A minibinder against the NrdI protein of Deinococcus

Target, Deinococcus NrdI: MQLIYDTLTGNTRRFAHKVADLTGLEAVALKEASPQEPYLLLTYTFGSGAVPDTTRAFLQVHAPLMRGVVSSGSFHWGENFGRAGEVIAGAYGVPFVMRVNKSGNLSDARAVAEWVRAQ

Starting minibinder, 70 residues: SEEEEEEEEIVKRLREEVRRVRKERGGEPVSKDELKAFLRSQGLEDFVERLIKELEKFSGEEDIEEFLDP

A model of the two together, with the target as the first chain:
């Protein structure tokens, strides 16, 4: 399994690397990814709750190998916090594994790593 | 990639600038119109298209610094 992340300001990249460190999985930027195996998507959420255009475009081609989604957001946005992950999970019928604030913490990364190991 | 890193760096600098201006004016937040004018003046609009698209939907100027850290 791979970790494929999308980021605008680096929050999601930093979280993806925390998960990679715990699991030994490869973390690849979405813009550079050409997945040939199952992957966990890590994306970010704008304050509006919108799915990033780059993530949406990627999933038009590569959704079949996606096995779950994590979204970074900010608690500041209330009900829109991490909403991009919820939208993606619903649209593609995959688990919404977790929403994390900004780049997350070690506890968040451990929970995602446990989910990865159960797959 | 080089393009992704350039955009990320531009947005980081923008957030720092917005924070600095707010501090200098005694806490009054930078408006989205001011932010767009700044990006235009620096010739940066084409390098941060994702941000500009979402900024058009943004209405919470008090929260603009948080908007710049997705």
């Amino acid at each position: 399994m791979q970790l494929i992340y999308d980021t605008l300001t680096g929050n999601t990249r930093r979280f993806a690397h925390k998960v990679a460190d715990l699991t030994g999985l490869e973390a690849v930027a979405l813009k550079e990814a050409s997945p040939q195996e199952p992957y966990l998507l890590l994306t970010y959420t704008f304050g509006s709750g919108a799915v990033p255009d780059t993530t949406r475009a990627f999933l038009q081609v590569h959704a079949p190998l996606m096995r779950g989604v994590v979204s970074s957001g900010s608690f500041h946005w209330g009900e829109n916090f991490g909403r991009a992950g919820e939208v993606i999970a619903g649209a593609y019928g995959v688990p919404f594994v977790m929403r994390v604030n900004k780049s997350g913490n070690l506890s968040d990364a451990r929970a995602v790593a446990e989910w990865v190991r159960a797959q | 990639s080089e393009e992704e890193e350039e955009e990320e760096e531009i947005v980081k600098r923008l957030r720092e600038e917005v924070r600095r201006v707010r501090k200098e004016r005694g806490g009054e937040p930078v408006s989205k119109d001011e932010l767009k004018a700044f990006l235009r003046s620096q010739g940066l609009e084409d390098f941060v298209e994702r941000l500009i698209k979402e900024l058009e939907k943004f209405s919470g100027e008090e929260d603009i610094e948080e908007f710049l850290d997705p």

The target site centred on the loop from T7 to G10, with aromatic surface at Y44, F46, H76 and W77. Its charged residues included the basic R13, R14, K31 and K102 and the acidic D6, E32 and D53. Each design was made from the best so far, the incumbent, and compared with it. All structures, and all gains, losses and ties, were computational estimates rather than measurements.

The E9K/E28K design was weighed against the starting binder, and its predicted binding was judged about equivalent. Neither position, in helix 1 and a loop respectively, held a lasting target contact before or after, which probably explained why charge reversal was tolerated. The changes were not kept.

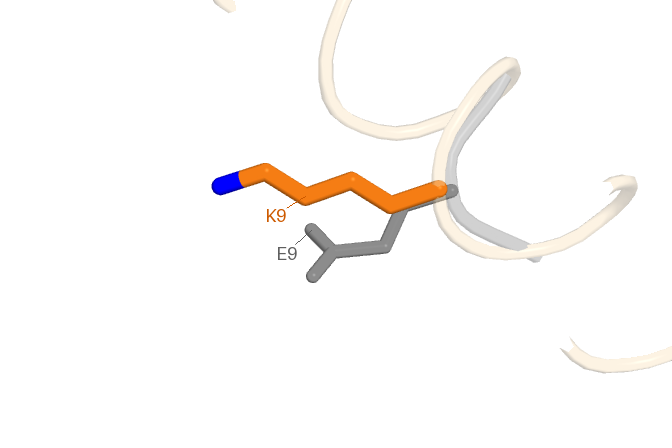
E9K, with the old side chain gray and the new one orange; target residues, blue in close-ups, were too distant to draw here. Here and below, any dashes link polar atoms that lie close in one sampled model; the text counts only contacts that most of the models share.

If tested, E7D/E8Y was expected to come out behind the incumbent. Both glutamates had rested against target L8, and E8 had also met target T9, hydrogen-bonded to the G10 backbone and paired with R13. Tyrosine could not supply that charge, but with no reliable model of the complex, the cause remained uncertain.

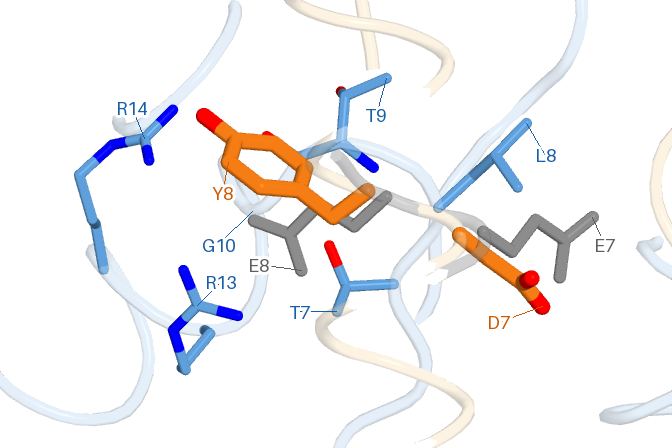
E7D/E8Y laid onto the earlier pose, beside target T7 to G10, R13 and R14.

The E3Q/E66Y design lost predicted affinity, and its placement was uncertain. Binder E3 had formed a salt bridge with target K31. E66 had formed another with target K102 while hydrogen-bonding to S74 and lying against H76 and W77. Either lost charge, or the bulky ring, could have been responsible.

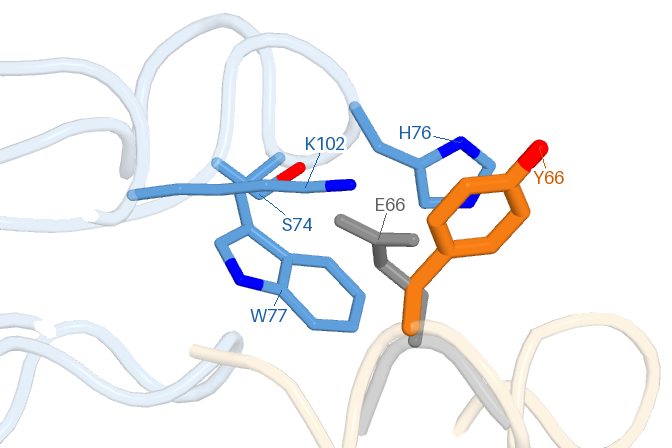
E66Y with target S74, H76, W77 and K102.

The E8S/E66S changes seemed to hurt modelled binding, and no dependable pose emerged. Short, neutral serines presumably could not replace the glutamates that had reached target R13 and K102.

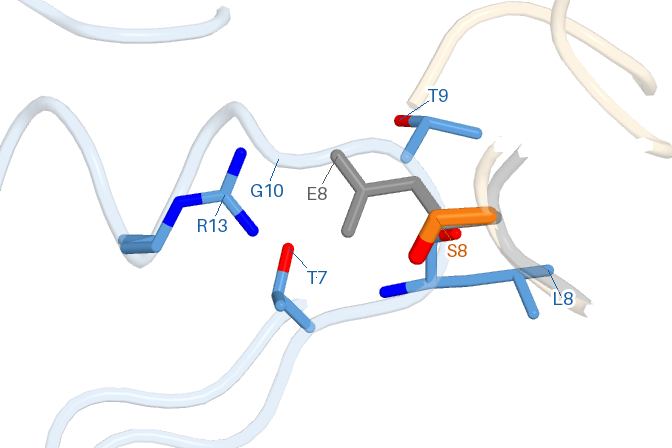
E8S laid onto the earlier pose, beside target T7 to G10 and R13.

The binder with L51I/E66S was predicted to bind less avidly than the incumbent and could not be placed with confidence. Binder L51 had only grazed target L8, so the well-connected E66 was the likelier loss, although neither change was tried alone.

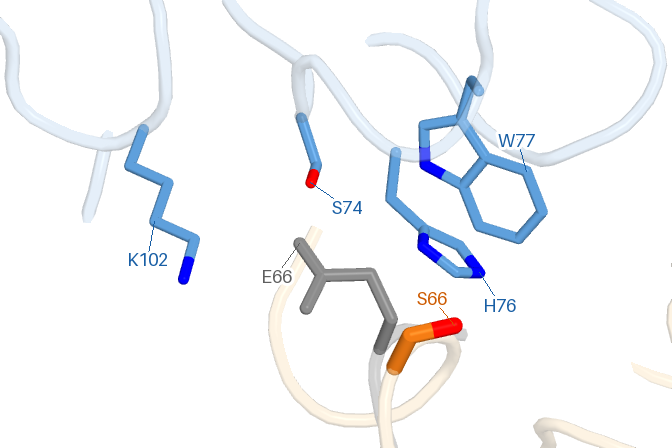
E66S with target S74, H76, W77 and K102.

For L68Y/P70K, computed affinity declined. Binder L68 had just brushed target T9, whereas the terminal P70 had nestled among target L8, T9, Y44 and F46, its backbone hydrogen-bonded to T9 and N11. A flexible, charged lysine may have suited that partly aromatic surface poorly, but the new contacts were unresolved.

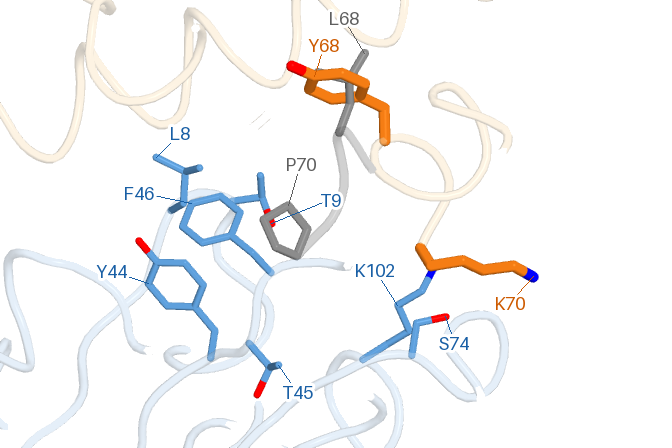
L68Y/P70K laid onto the earlier pose, near target L8, T9, Y44, F46 and K102.

Set against the incumbent, E3H/L51R was judged worse in predicted binding and gave no trustworthy pose. It removed the acidic partner of target K31 and put a charge near the nonpolar target L8, both plausible costs.

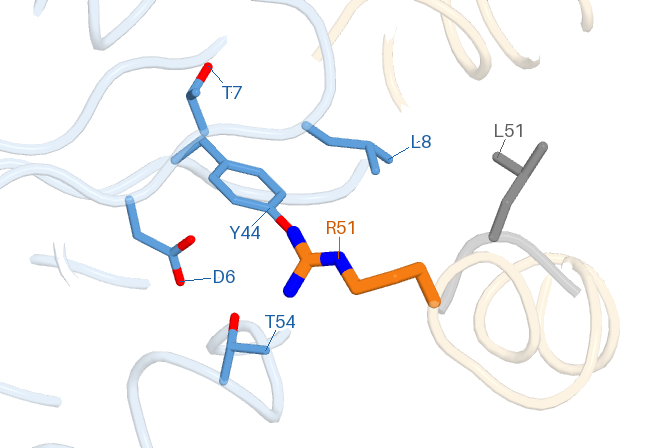
L51R laid onto the earlier pose, near target D6, L8, Y44 and T54.

In a test, S1E/E8Y would be expected to trail the incumbent. The backbone of binder S1 had hydrogen-bonded to target E32, which a glutamate might repel, and tyrosine again removed the charge facing target R13. The modelled complex was too uncertain to separate these explanations.

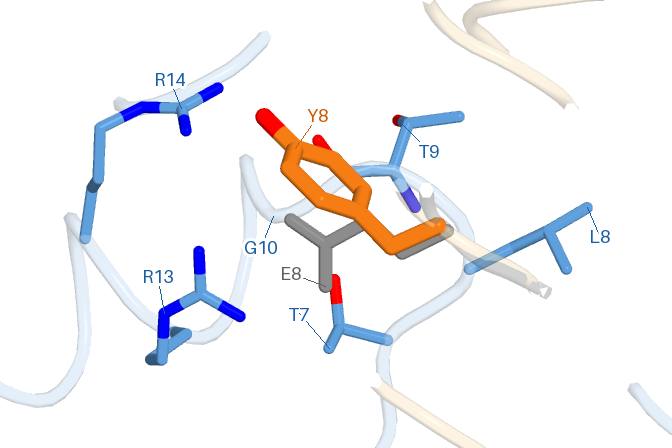
E8Y laid onto the earlier pose, beside target T9, G10, R13 and R14.

The L68S/P70T design was predicted to lose affinity, and its position on the target was poorly defined. Small polar side chains replaced a leucine near target T9 and the proline against target Y44 and F46, perhaps sacrificing nonpolar contact or rigidity in the tail.

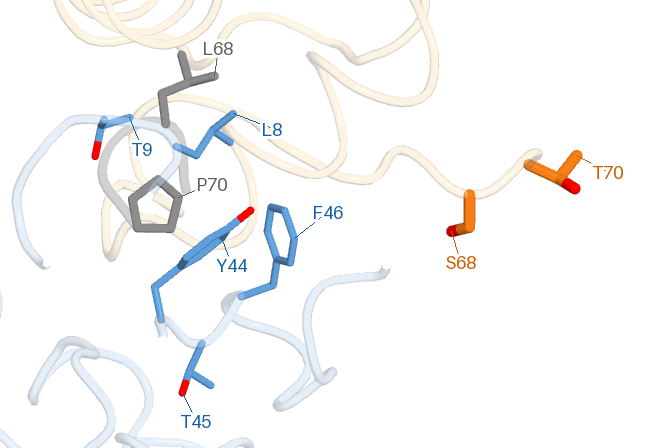
L68S/P70T laid onto the earlier pose, near target L8, T9, Y44 and F46.

The S1K/P70Y changes appeared to harm computed binding. Lysine might have complemented target E32, and tyrosine the aromatic residues around the old proline, but no convincing complex resulted. Charged, small and aromatic replacements for P70 had now all fared worse, suggesting that proline suited this pose, though each had come with another change.

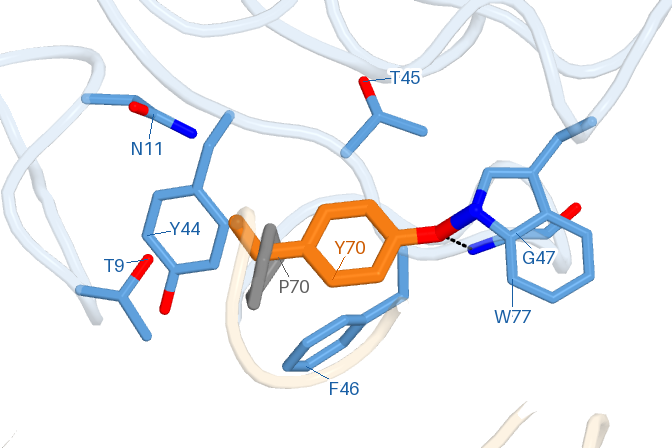
P70Y with target T9, N11, Y44, F46 and W77.

With S59E/D69K, the binder was expected to hold the target less avidly than the incumbent. Binder S59 had made no lasting contact, while D69 had hydrogen-bonded to target T9 and N11 and paired with K102. Reversing that charge may have been costly in this setting, but the pose was unreliable and S59E could not be excluded.

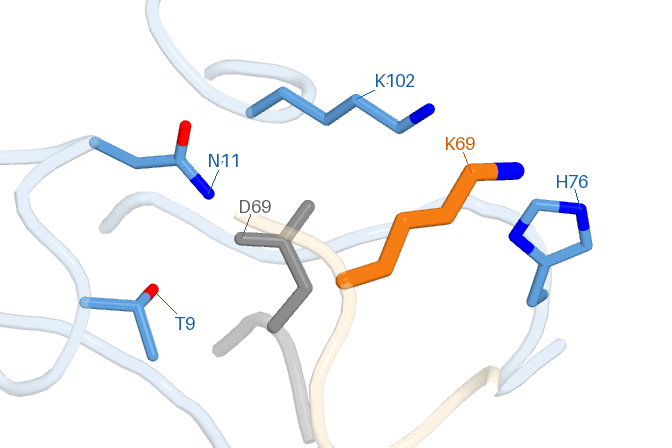
D69K with target T9, N11, H76 and K102.

For F47Y/G60L, predicted affinity held roughly steady. Neither the helix 3 position nor the loop position engaged the target consistently with either side chain. The starting binder remained the incumbent.

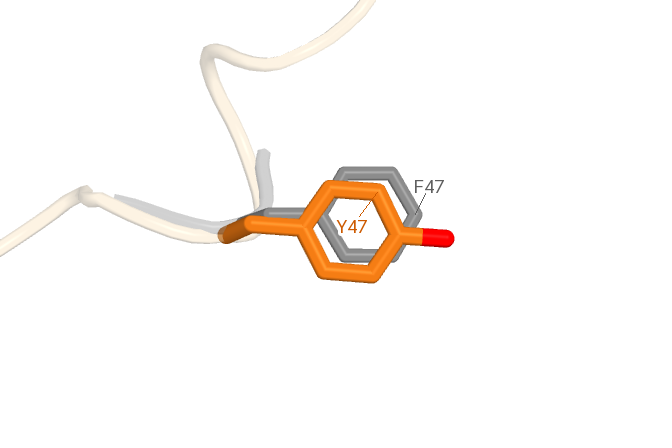
F47Y, with no target residue near enough to draw.

The L44K/E61L design was compared with the incumbent, and its predicted binding was judged far better. Neither position, in a binder loop and helix 4 respectively, touched the target steadily before or after, so direct contacts did not explain the gain. Elsewhere, binder E4 gained packing and a hydrogen bond with target Y5, while E3 came near the like-charged target E32. Binder S1 lost its bond to that residue, and E7 and E8 left target L8. The pair may have acted indirectly, by altering how the binder's helices settled. Both changes were carried forward in the new incumbent.

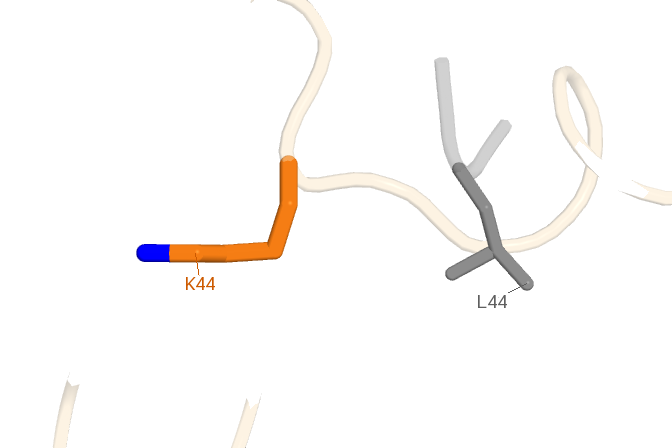
L44K, with the old binder laid onto the new pose and no target residue near enough to draw.

If tested, E7D/L51I was expected to finish far behind this incumbent. Binder position 7, by now paired with target K31, kept its salt bridge, and position 51 still lay against target L8. However, the pose moved. Despite some new packing, binder E3 lost target K31, E4 and E8 lost packing against target R13 and G10, and E54 approached the like-charged target D53. The shorter acid or the β-branched isoleucine may have kept its partner at the expense of the wider fit.

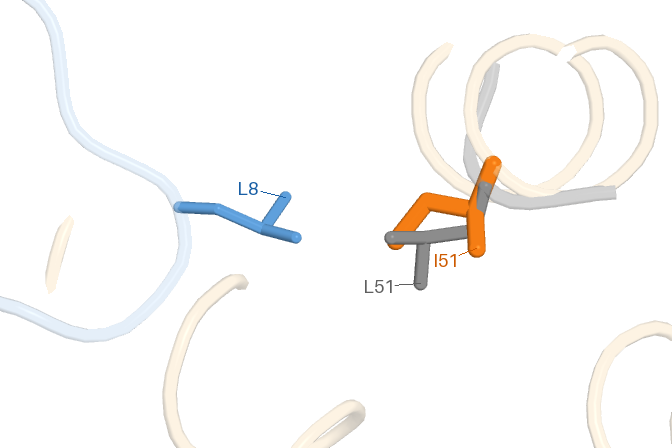
L51I beside target L8, with the old binder laid onto the new pose.

The V11M/E54D design lost a great deal of predicted affinity. Methionine added target L8 to the T9 contact that valine had made. Aspartate kept target F46 but gave up L8 and sat near the acidic D53. The binder also shifted, and its E4 parted from target Y5. Repulsion and shorter reach at position 54 were plausible causes, as was crowding by methionine.

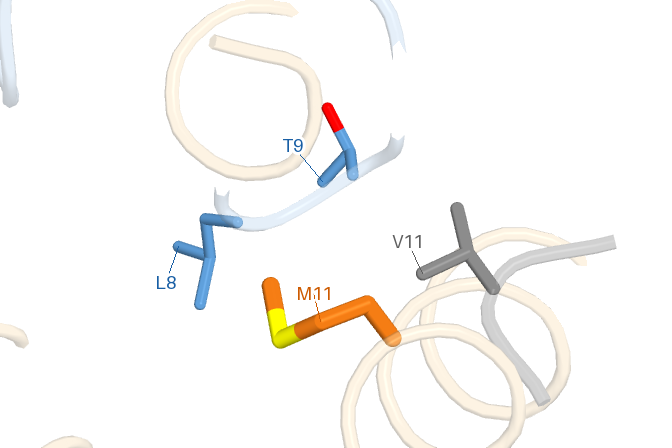
V11M with target L8 and T9.

The E8F/D63M changes seemed to weaken modelled binding. Phenylalanine spread over target T7, T9, G10 and R13, but the glutamate's salt bridges to R13 and R14 were gone. Methionine exchanged a hydrogen bond to target H76 for contact with W77. The added packing apparently did not repay the lost polar interactions.

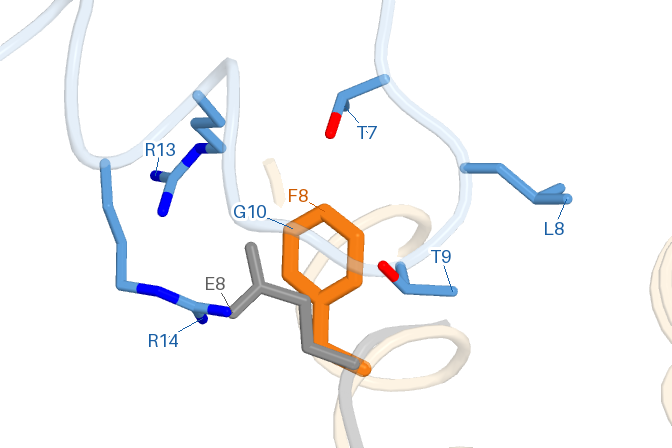
E8F with target T7 to G10, R13 and R14.

The binder with E17R/D69K was predicted to bind more avidly than the incumbent, and both changes were kept. Position 17, in helix 1, had no steady target contact in either form. K69 gave up the aspartate's packing and salt bridge with target K102, but kept a backbone hydrogen bond to target N11 and added one to K102. Binder E66 likewise traded its salt bridge with K102 for a backbone hydrogen bond. Because D69K had fared worse alongside S59E in the starting binder, its effect may have depended on context, or the companion changes may have decided both outcomes.

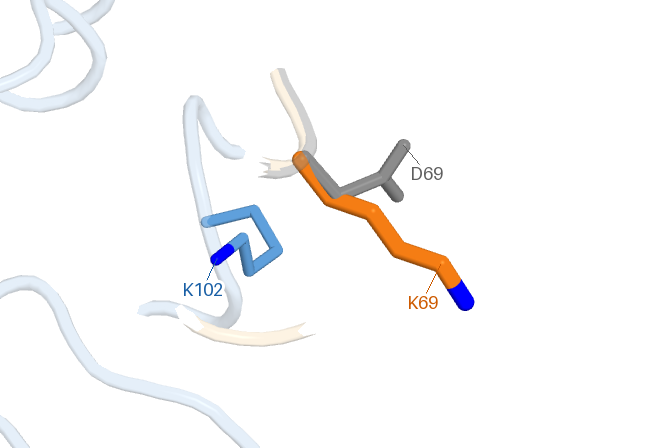
D69K with target K102.

The best design overall carried E17R/L44K/E61L/D69K. It had a confidently modelled interface and was predicted to bind far better than the start.

Final sequence: SEEEEEEEEIVKRLRERVRRVRKERGGEPVSKDELKAFLRSQGKEDFVERLIKELEKFSGLEDIEEFLKP

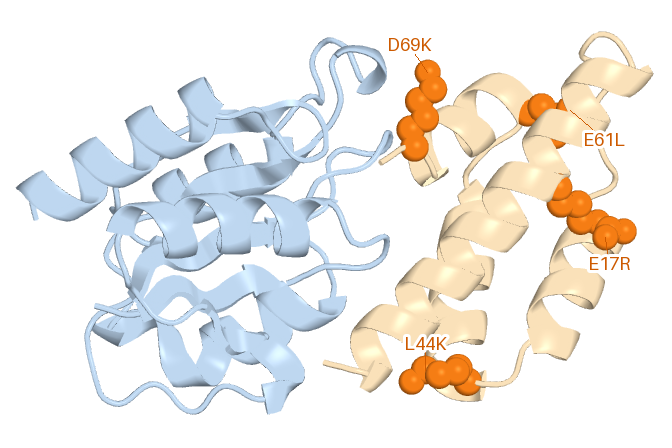
The whole final complex, with the target pale blue, the binder pale orange and the side chains that differ from the start as orange spheres.

The predictions favored an acidic face on binder helix 1, with E3 and E7 paired to target K31, E4 to target R13, and E8 to target R13 and R14. They also favored nonpolar cover for the central loop: binder F47, L51 and the long side chains of R50 and E54 on target L8, V11 on target T9, and F67 spanning target L8, T9, F46 and W77. Around these, binder F58 met target W77, K53 paired with target D53, and the acids D63 and E66 hydrogen-bonded to target H76 and S74. Position 69 held target N11 and K102 through backbone hydrogen bonds.

Judging from paired changes, the things to avoid were removing the acids at binder positions 3, 8, 63 and 66, shortening those at 7 and 54, and replacing V11 or L51. Replacing P70 was disfavored in the starting pose, although that residue was not among the final contacts. The largest predicted gain came from positions without steady target contacts, so the predictions favored keeping the central contact residues and varying the framework that presented them.